Designing a nanobody against SpoVG

Target, the bacterial putative septation protein SpoVG: MKITDVKVFLRESNQLKAFVNIVIDDAFIIRNIKVIEGENGLFIAMPSRRLSSGEYRDIAHPINTETRNYIEQTIIEKYKEVLKEALDAAESSEEAKHSYDEEE

Starting nanobody: QVQLQESGGGLVQAGGSLRLSCAASGHTVSTSNNGWFRQAPGKEREFVGAIHGSTDVTSYADSVKDRFTISRDNAKNTVYLEMNNLKPEDTAVYYCAARLEPLLLVRRASAYDYWGQGTQVTVSS

This is the structural model for those sequences.
């Protein structure tokens, strides 16, 4: 299987860094994958639902190590690309000054 | 209390290299935005580069791109600026800065809450 598209939606939060959608083989989409800051760096969380027990269970997930590593590496690489573009874009605009000044 | 201390400044010949250090205390460099700025005599403080939060994604001013590199050593809680192929126009006082929240705005001085005292870099021709 091959990831054929990755869309990243950045978040400015301490733990939740992005929501991500991936398209597999130009044919199947998985939505609401998360990029999360953990103690040992970034990782992904697959979409999940809360059970009546209060536990969370993934509704879509890889079932082998090779696929898990492929999905995670592909997403984290794309996330860093999108982040780089966002960091550089803020450098090119005096208008970005106004929105951050209001956060003070 | 957050404190930042620059070191490693000095006199270097054009084309030379220098590595600045920014030792941090009172916060963790691995999860904050860390920036480098410089100010030449008679000029406004200008952005040099930054490293974003835990992602290690960097952004650089065009004037230093491909010559300067920001890194950090989380074990020493220290941020570095490696400066290569130095030019006389790189002569300035260099400041490190920190913002604990890893926001997207990294290129403006107003985006940073904590500042070091500065270290002088002088590049002779």
């Amino acid at each position: 299987m091959k990831i054929t598209d990755v869309k990243v939606f950045l978040r400015e939060s301490n733990q939740l860094k992005a929501f991500v959608n991936i398209v597999i083989d130009d044919a199947f989409i998985i939505r609401n994958i998360k990029v999360i800051e953990g103690e040992n760096g970034l990782f992904i969380a697959m979409p999940s639902r809360r059970l009546s027990s209060g536990e969370y269970r993934d509704i879509a997930h890889p079932i082998n190590t090779e696929t898990r590593n492929y999905i995670e590496q592909t997403i984290i690489e794309k996330y860093k690309e999108v982040l780089k573009e966002a960091l550089d874009a803020a450098e090119s605009s005096e208008e970005a000054k106004h929105s951050y000044d209001e956060e003070e | 209390q957050v404190q930042l201390q620059e070191s490693g400044g000095g006199l270097v010949q054009a084309g030379g290299s220098l590595r600045l250090s920014c030792a941090a205390s009172g916060h963790t460099v691995s999860t904050s935005n860390n920036g480098w700025f410089r100010q030449a005599p008679g000029k406004e403080r200008e952005f040099v580069g930054a490293i974003h939060g835990s992602t290690d994604v960097t952004s650089y001013a065009d004037s230093v791109k491909d010559r300067f590199t920001i890194s950090r050593d989380n074990a020493k809680n220290t941020v570095y600026l490696e400066m290569n192929n130095l030019k006389p126009e790189d002569t300035a006082v260099y400041y490190c800065a920190a913002r604990l929240e890893p926001l997207l705005l990294v290129r403006r001085a107003s985006a940073y809450d904590y500042w070091g005292q500065g270290t002088q870099v002088t590049v002779s021709s």

The site centres on a helical stretch of the target, where hydrophobic Leu83 and Leu87 lie among charged Lys80, Lys84 and Asp88. Strand residues Leu10 and Glu37 and loop residues Glu12 and Glu91 also take part. The nanobody, numbered sequentially rather than by an antibody scheme, approaches with its CDR2 and CDR3 loops and is our first lead. All structures and binding effects here are model predictions, and experiments might show otherwise.

Candidate 1. Ser54Leu should, by prediction, bind far less tightly than the current lead. The CDR2 serine hydrogen-bonds to the target's Glu37, whereas the leucine variant has no reliable pose. A bulky hydrophobic group may crowd this spot beside a carboxylate.

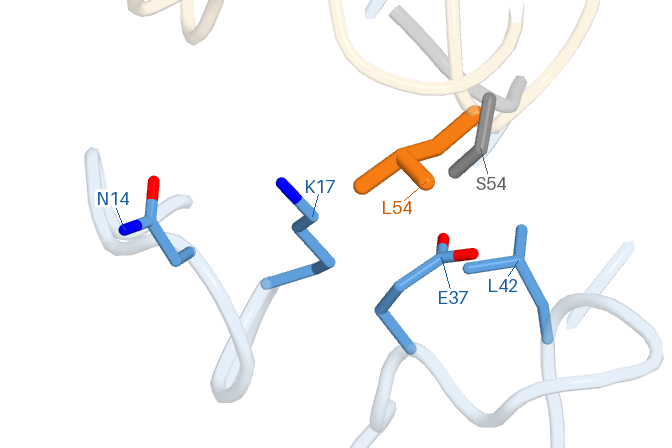
Ser54Leu laid onto the lead's pose near Lys17, Glu37 and Leu42, with the old side chain gray, the new one orange and target residues blue. The close-ups each come from a single predicted structure, whose polar contacts are dashed; only those that persist from model to model count as bonds in the text.

Candidate 2. For Val57Tyr against the current lead, the prediction is much weaker binding. This CDR2 valine nestles among the target's Lys80, Leu83, Lys84 and Leu87. With tyrosine the model cannot place the binder confidently, suggesting that the ring is too large for this patch.

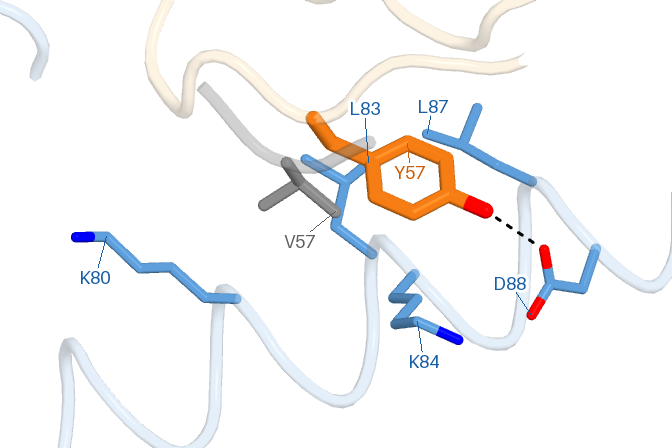
Val57Tyr with target residues Lys80, Leu83, Lys84 and Leu87.

Candidate 3. By the model's reckoning, Leu104Tyr with Arg107Ser makes a far weaker binder than the current lead. In CDR3, Leu104 rests against the target's Leu10 and Glu12, while Arg107 forms a salt bridge to Glu91. No dependable pose remains, and either the added bulk or the lost charge could be responsible.

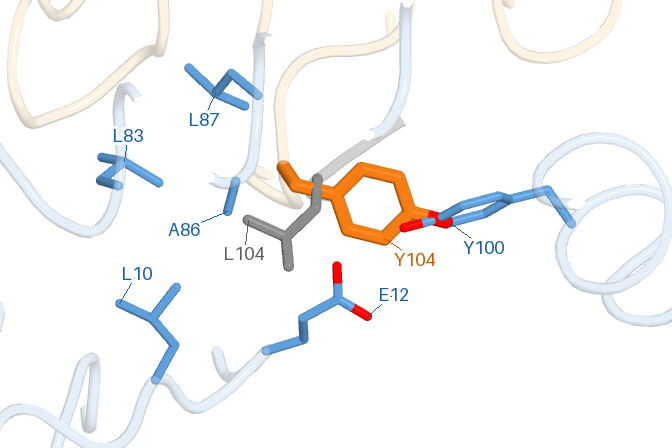
Leu104Tyr laid onto the lead's pose near target Leu10, Glu12 and Leu87.

Candidate 4. The expected effect of Ser54Thr with Leu104Phe is to reduce binding sharply. Threonine keeps a hydroxyl for the target's Glu37, and phenylalanine stays hydrophobic for its Leu10, yet the pose becomes uncertain. Both side chains grow, so shape may be the problem.

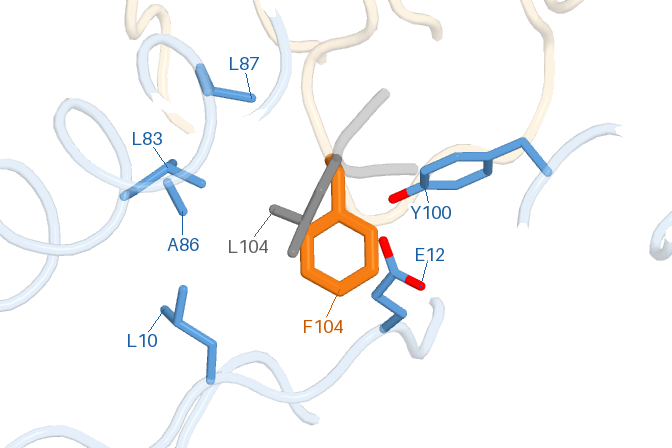
Leu104Phe laid onto the lead's pose near target Leu10, Glu12 and Leu87.

Candidate 5. With Thr58Gln and Pro102Glu, the modelled binder appears to hold much less tightly, and it has no settled pose. In the current lead, Thr58 hydrogen-bonds to the target's Lys84 through its backbone, and Pro102 only grazes Asn14 and Lys17. These contacts do not explain the loss, though removing proline could loosen CDR3.

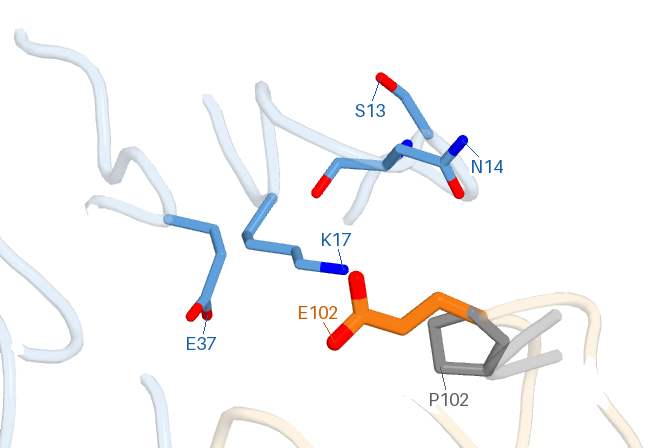
Pro102Glu laid onto the lead's pose near target Ser13, Asn14 and Lys17.

Candidate 6. For His52Val with Leu103Pro, predicted affinity is lower than the current lead's. His52 in CDR2 lies against the target's Leu83 and Leu87, and Leu103 in CDR3 against Glu12. The variant cannot be placed reliably; valine may cover the leucines poorly, or proline may distort the loop.

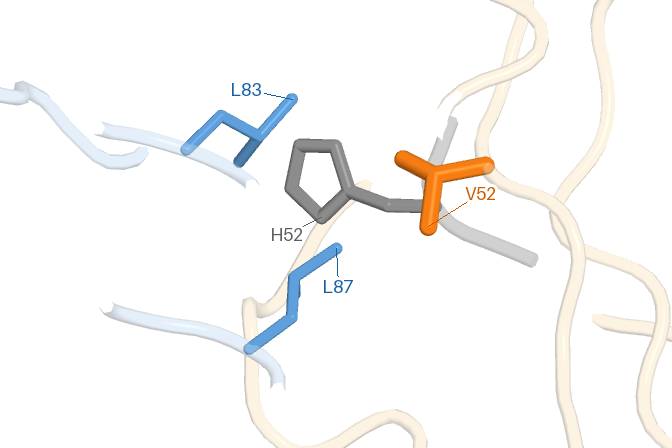
His52Val with target Leu83 and Leu87.

Candidate 7. His52Met with Ser59Met is expected to bind far less tightly than the current lead. The pair removes the ring on the target's Leu83 and Leu87, along with the CDR2 hydroxyl that hydrogen-bonds to Asp88. Flexible methionines may replace neither well, and no convincing pose emerges.

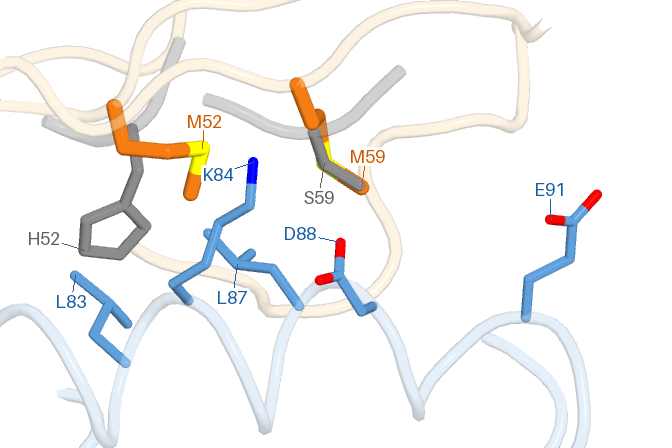
His52Met and Ser59Met with target Leu83, Leu87 and Asp88.

Candidate 8. Setting Ser54Lys with Ser59Asp against the current lead, we get much weaker predicted binding. The serines' hydrogen bonds to the target's Glu37 and Asp88 give way to an uncertain pose. Lysine complements Glu37 in charge but may be too long, while aspartate could repel Asp88.

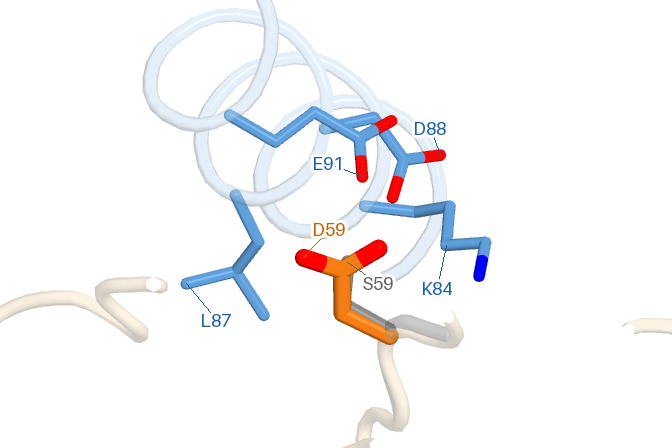
Ser59Asp laid onto the lead's pose near target Lys84, Leu87 and Asp88.

Candidate 9. The model reckons Leu103Ser a stronger binder than the current lead. Leucine lay against the target's Glu12; serine only brushes Leu87, but the neighbouring binder residue Leu104 now also packs against Leu87. A small polar residue may suit these acidic surroundings and let the loop settle. This becomes the current lead.

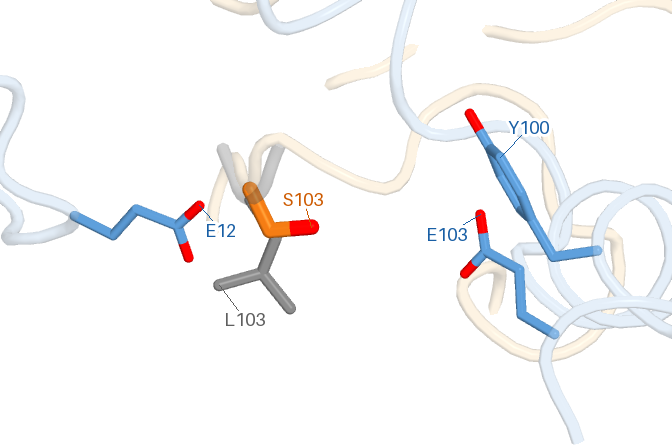
Leu103Ser with target Glu12, Tyr100 and Glu103.

Candidate 10. What Val57Met with Arg107Ser does to predicted binding is reduce it greatly. Val57 sits on the target's helix, and Arg107 now lies against Asp88 and Glu91. The variant lacks a trustworthy pose, perhaps from crowding the helix, losing a positive charge beside acids, or both.

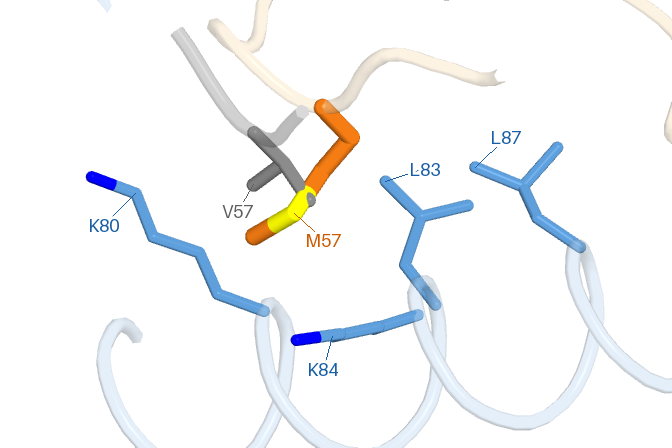
Val57Met with target Lys80, Leu83, Lys84 and Leu87.

Candidate 11. With Ser59Glu and Arg108Gly, binding appears much weaker in the model. Ser59 hydrogen-bonds to the target's Asp88, and Arg108 in CDR3 skims the loop from Ala90 to Ser93. Both mutations make the binder more negative beside an acidic surface, which may explain why no clear pose is found.

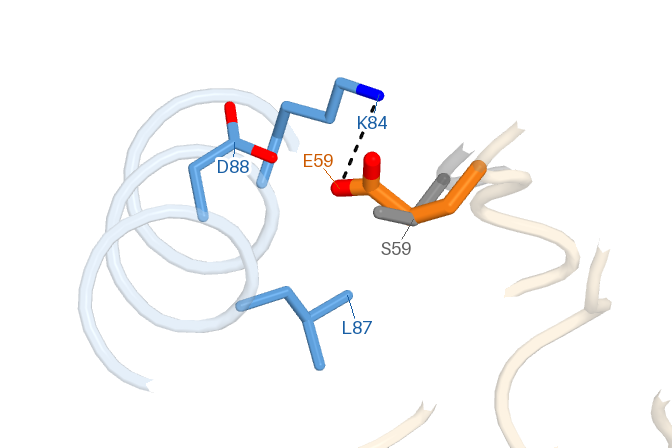
Ser59Glu with target Lys84, Leu87 and Asp88.

Candidate 12. For Val57Leu with Arg108Ser, computed affinity is far lower than the current lead's. Leucine meets the same helix residues as valine, and Ser108 just reaches the target's Glu91. However, the binder's Thr55 loses the target's Tyr79, and its Leu104 loses Leu87. The larger side chain may nudge the binder away, though the missing arginine could also matter.

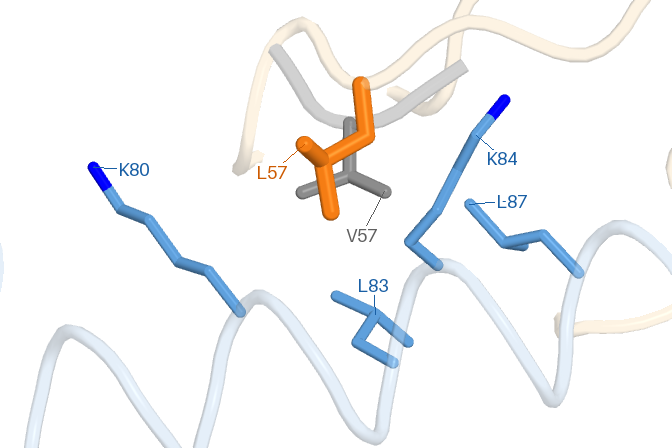
Val57Leu with target Lys80, Leu83, Lys84 and Leu87.

Candidate 13. Glu101Arg with Leu105Gln should, by prediction, bind more tightly than the current lead. Both are peripheral CDR3 positions: 101 goes from no steady contact to grazing the target's Asn14, and 105 shifts its light touch from Ala90 to Glu91. Nearby, the binder's Arg107 packs against Ala90 and hydrogen-bonds to the backbone of Leu87, while Arg108 bonds to that of Ser93. A more positive, more polar loop plausibly suits this acidic region. Both mutations carry forward.

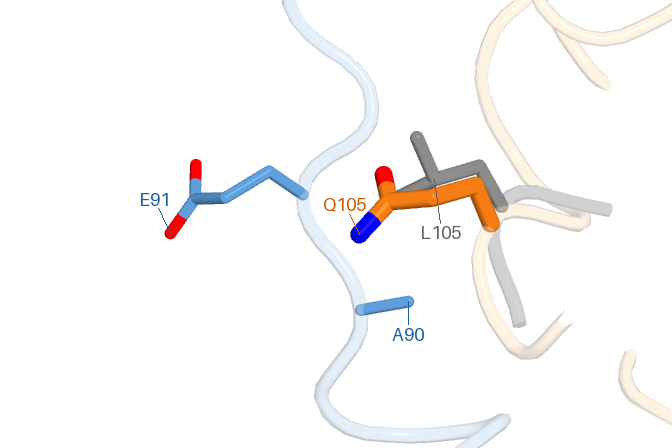
Leu105Gln with target Ala90 and Glu91.

Candidate 14. For Ser59Gly with Ala109Tyr versus the current lead, the forecast is much weaker binding. Glycine gives up serine's hydrogen bond to the target's Asp88 and most of its contact with Leu87. In CDR3, Tyr109 loses alanine's backbone hydrogen bond to Glu94. The binder's Arg107 also loses a salt bridge to Asp88, and Arg108 its bond to Ser93, suggesting that these polar contacts depend on one another.

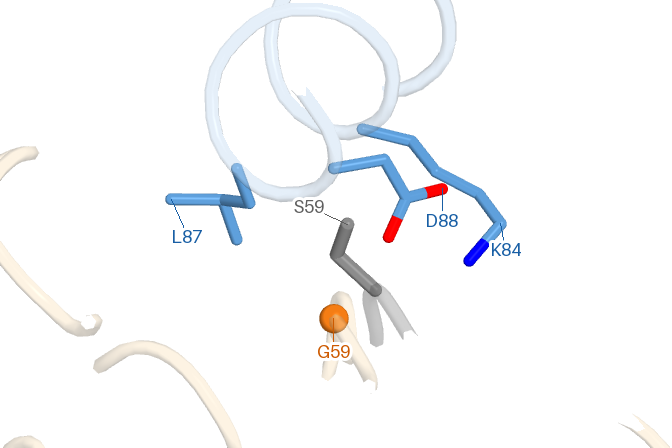
Ser59Gly with target Lys84, Leu87 and Asp88.

Candidate 15. As the model judges it, Val57Glu with Leu104Tyr is a far weaker binder than the current lead. Val57 covers the target's Leu83 and Leu87, and Leu104 spans Leu10, Glu12 and Leu87. The new pose is unreliable. Glutamate might pair with the helix lysines but would bring charge against leucines, and tyrosine may be too bulky.

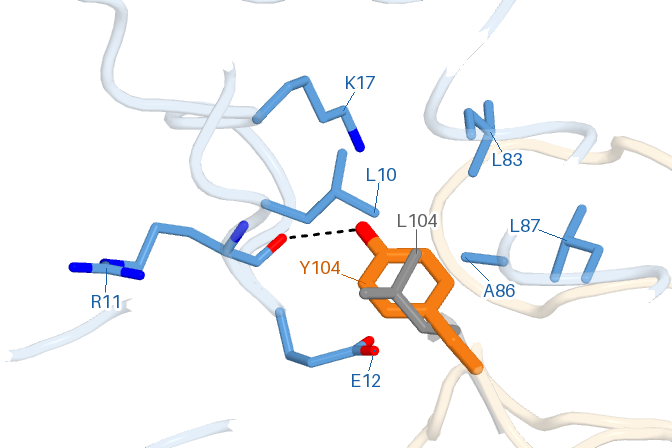
Leu104Tyr with target Leu10, Glu12 and Leu87.

Candidate 16. The predicted effect of His52Tyr with Ser54Gly is to improve binding greatly. Tyrosine keeps histidine's contacts with the target's Leu83 and Leu87, while glycine gives up the hydrogen bond to Glu37. The binder gains a backbone hydrogen bond from Gly53 to Lys17, a salt bridge from Asp56 to Lys80, and contact between Pro102 and Ser13, though Val57 leaves Leu87. Glycine may let CDR2 sit closer and tyrosine may cover the leucines better, but we cannot divide the credit. Both mutations are kept.

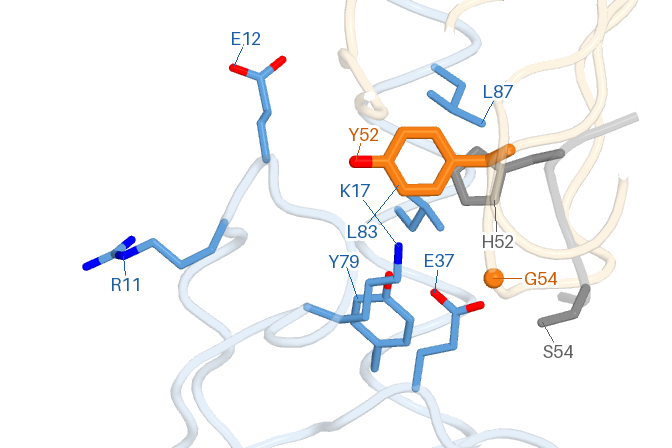
His52Tyr and Ser54Gly with target Lys17, Glu37, Leu83 and Leu87.

Candidate 16 is the best design overall, carrying His52Tyr, Ser54Gly, Glu101Arg, Leu103Ser and Leu105Gln. Its interface is modelled with confidence, and it is predicted to bind far more tightly than the start.

Final nanobody: QVQLQESGGGLVQAGGSLRLSCAASGHTVSTSNNGWFRQAPGKEREFVGAIYGGTDVTSYADSVKDRFTISRDNAKNTVYLEMNNLKPEDTAVYYCAARLRPSLQVRRASAYDYWGQGTQVTVSS

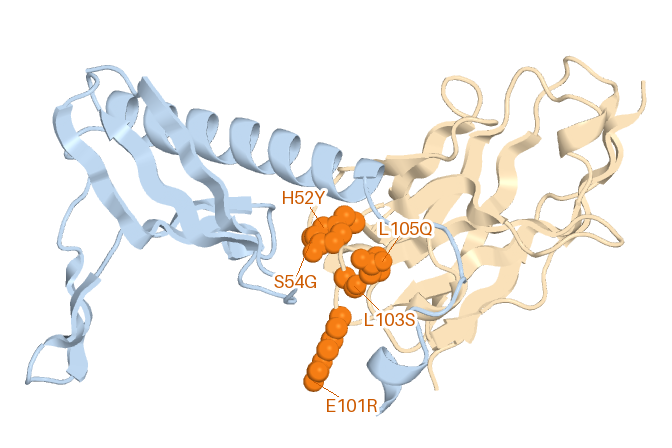
The final complex, with the target pale blue, the binder pale orange and side chains that differ from the start as orange spheres.

What does this target want? The predictions favor well-fitted hydrophobic cover for its Leu10, Leu83 and Leu87: in the binder, an aromatic ring at 52, valine at 57 and 106, and leucine at 104. They favor small residues at 54 and 103, where the final design has glycine and a serine hydrogen-bonded to the target's Glu12. Around this core, binder Asp56 pairs with Lys80, Ser59 and Arg107 engage Asp88, and residues 108 to 110 hydrogen-bond to Ser93 and Glu94.

The predictions disfavor enlarging binder positions 54 or 57, placing aromatics at 104, replacing Ser59 and removing the arginines at 107 and 108. Only the warnings about 54 and 57 have support from single mutations; the others come from pairs and are less certain.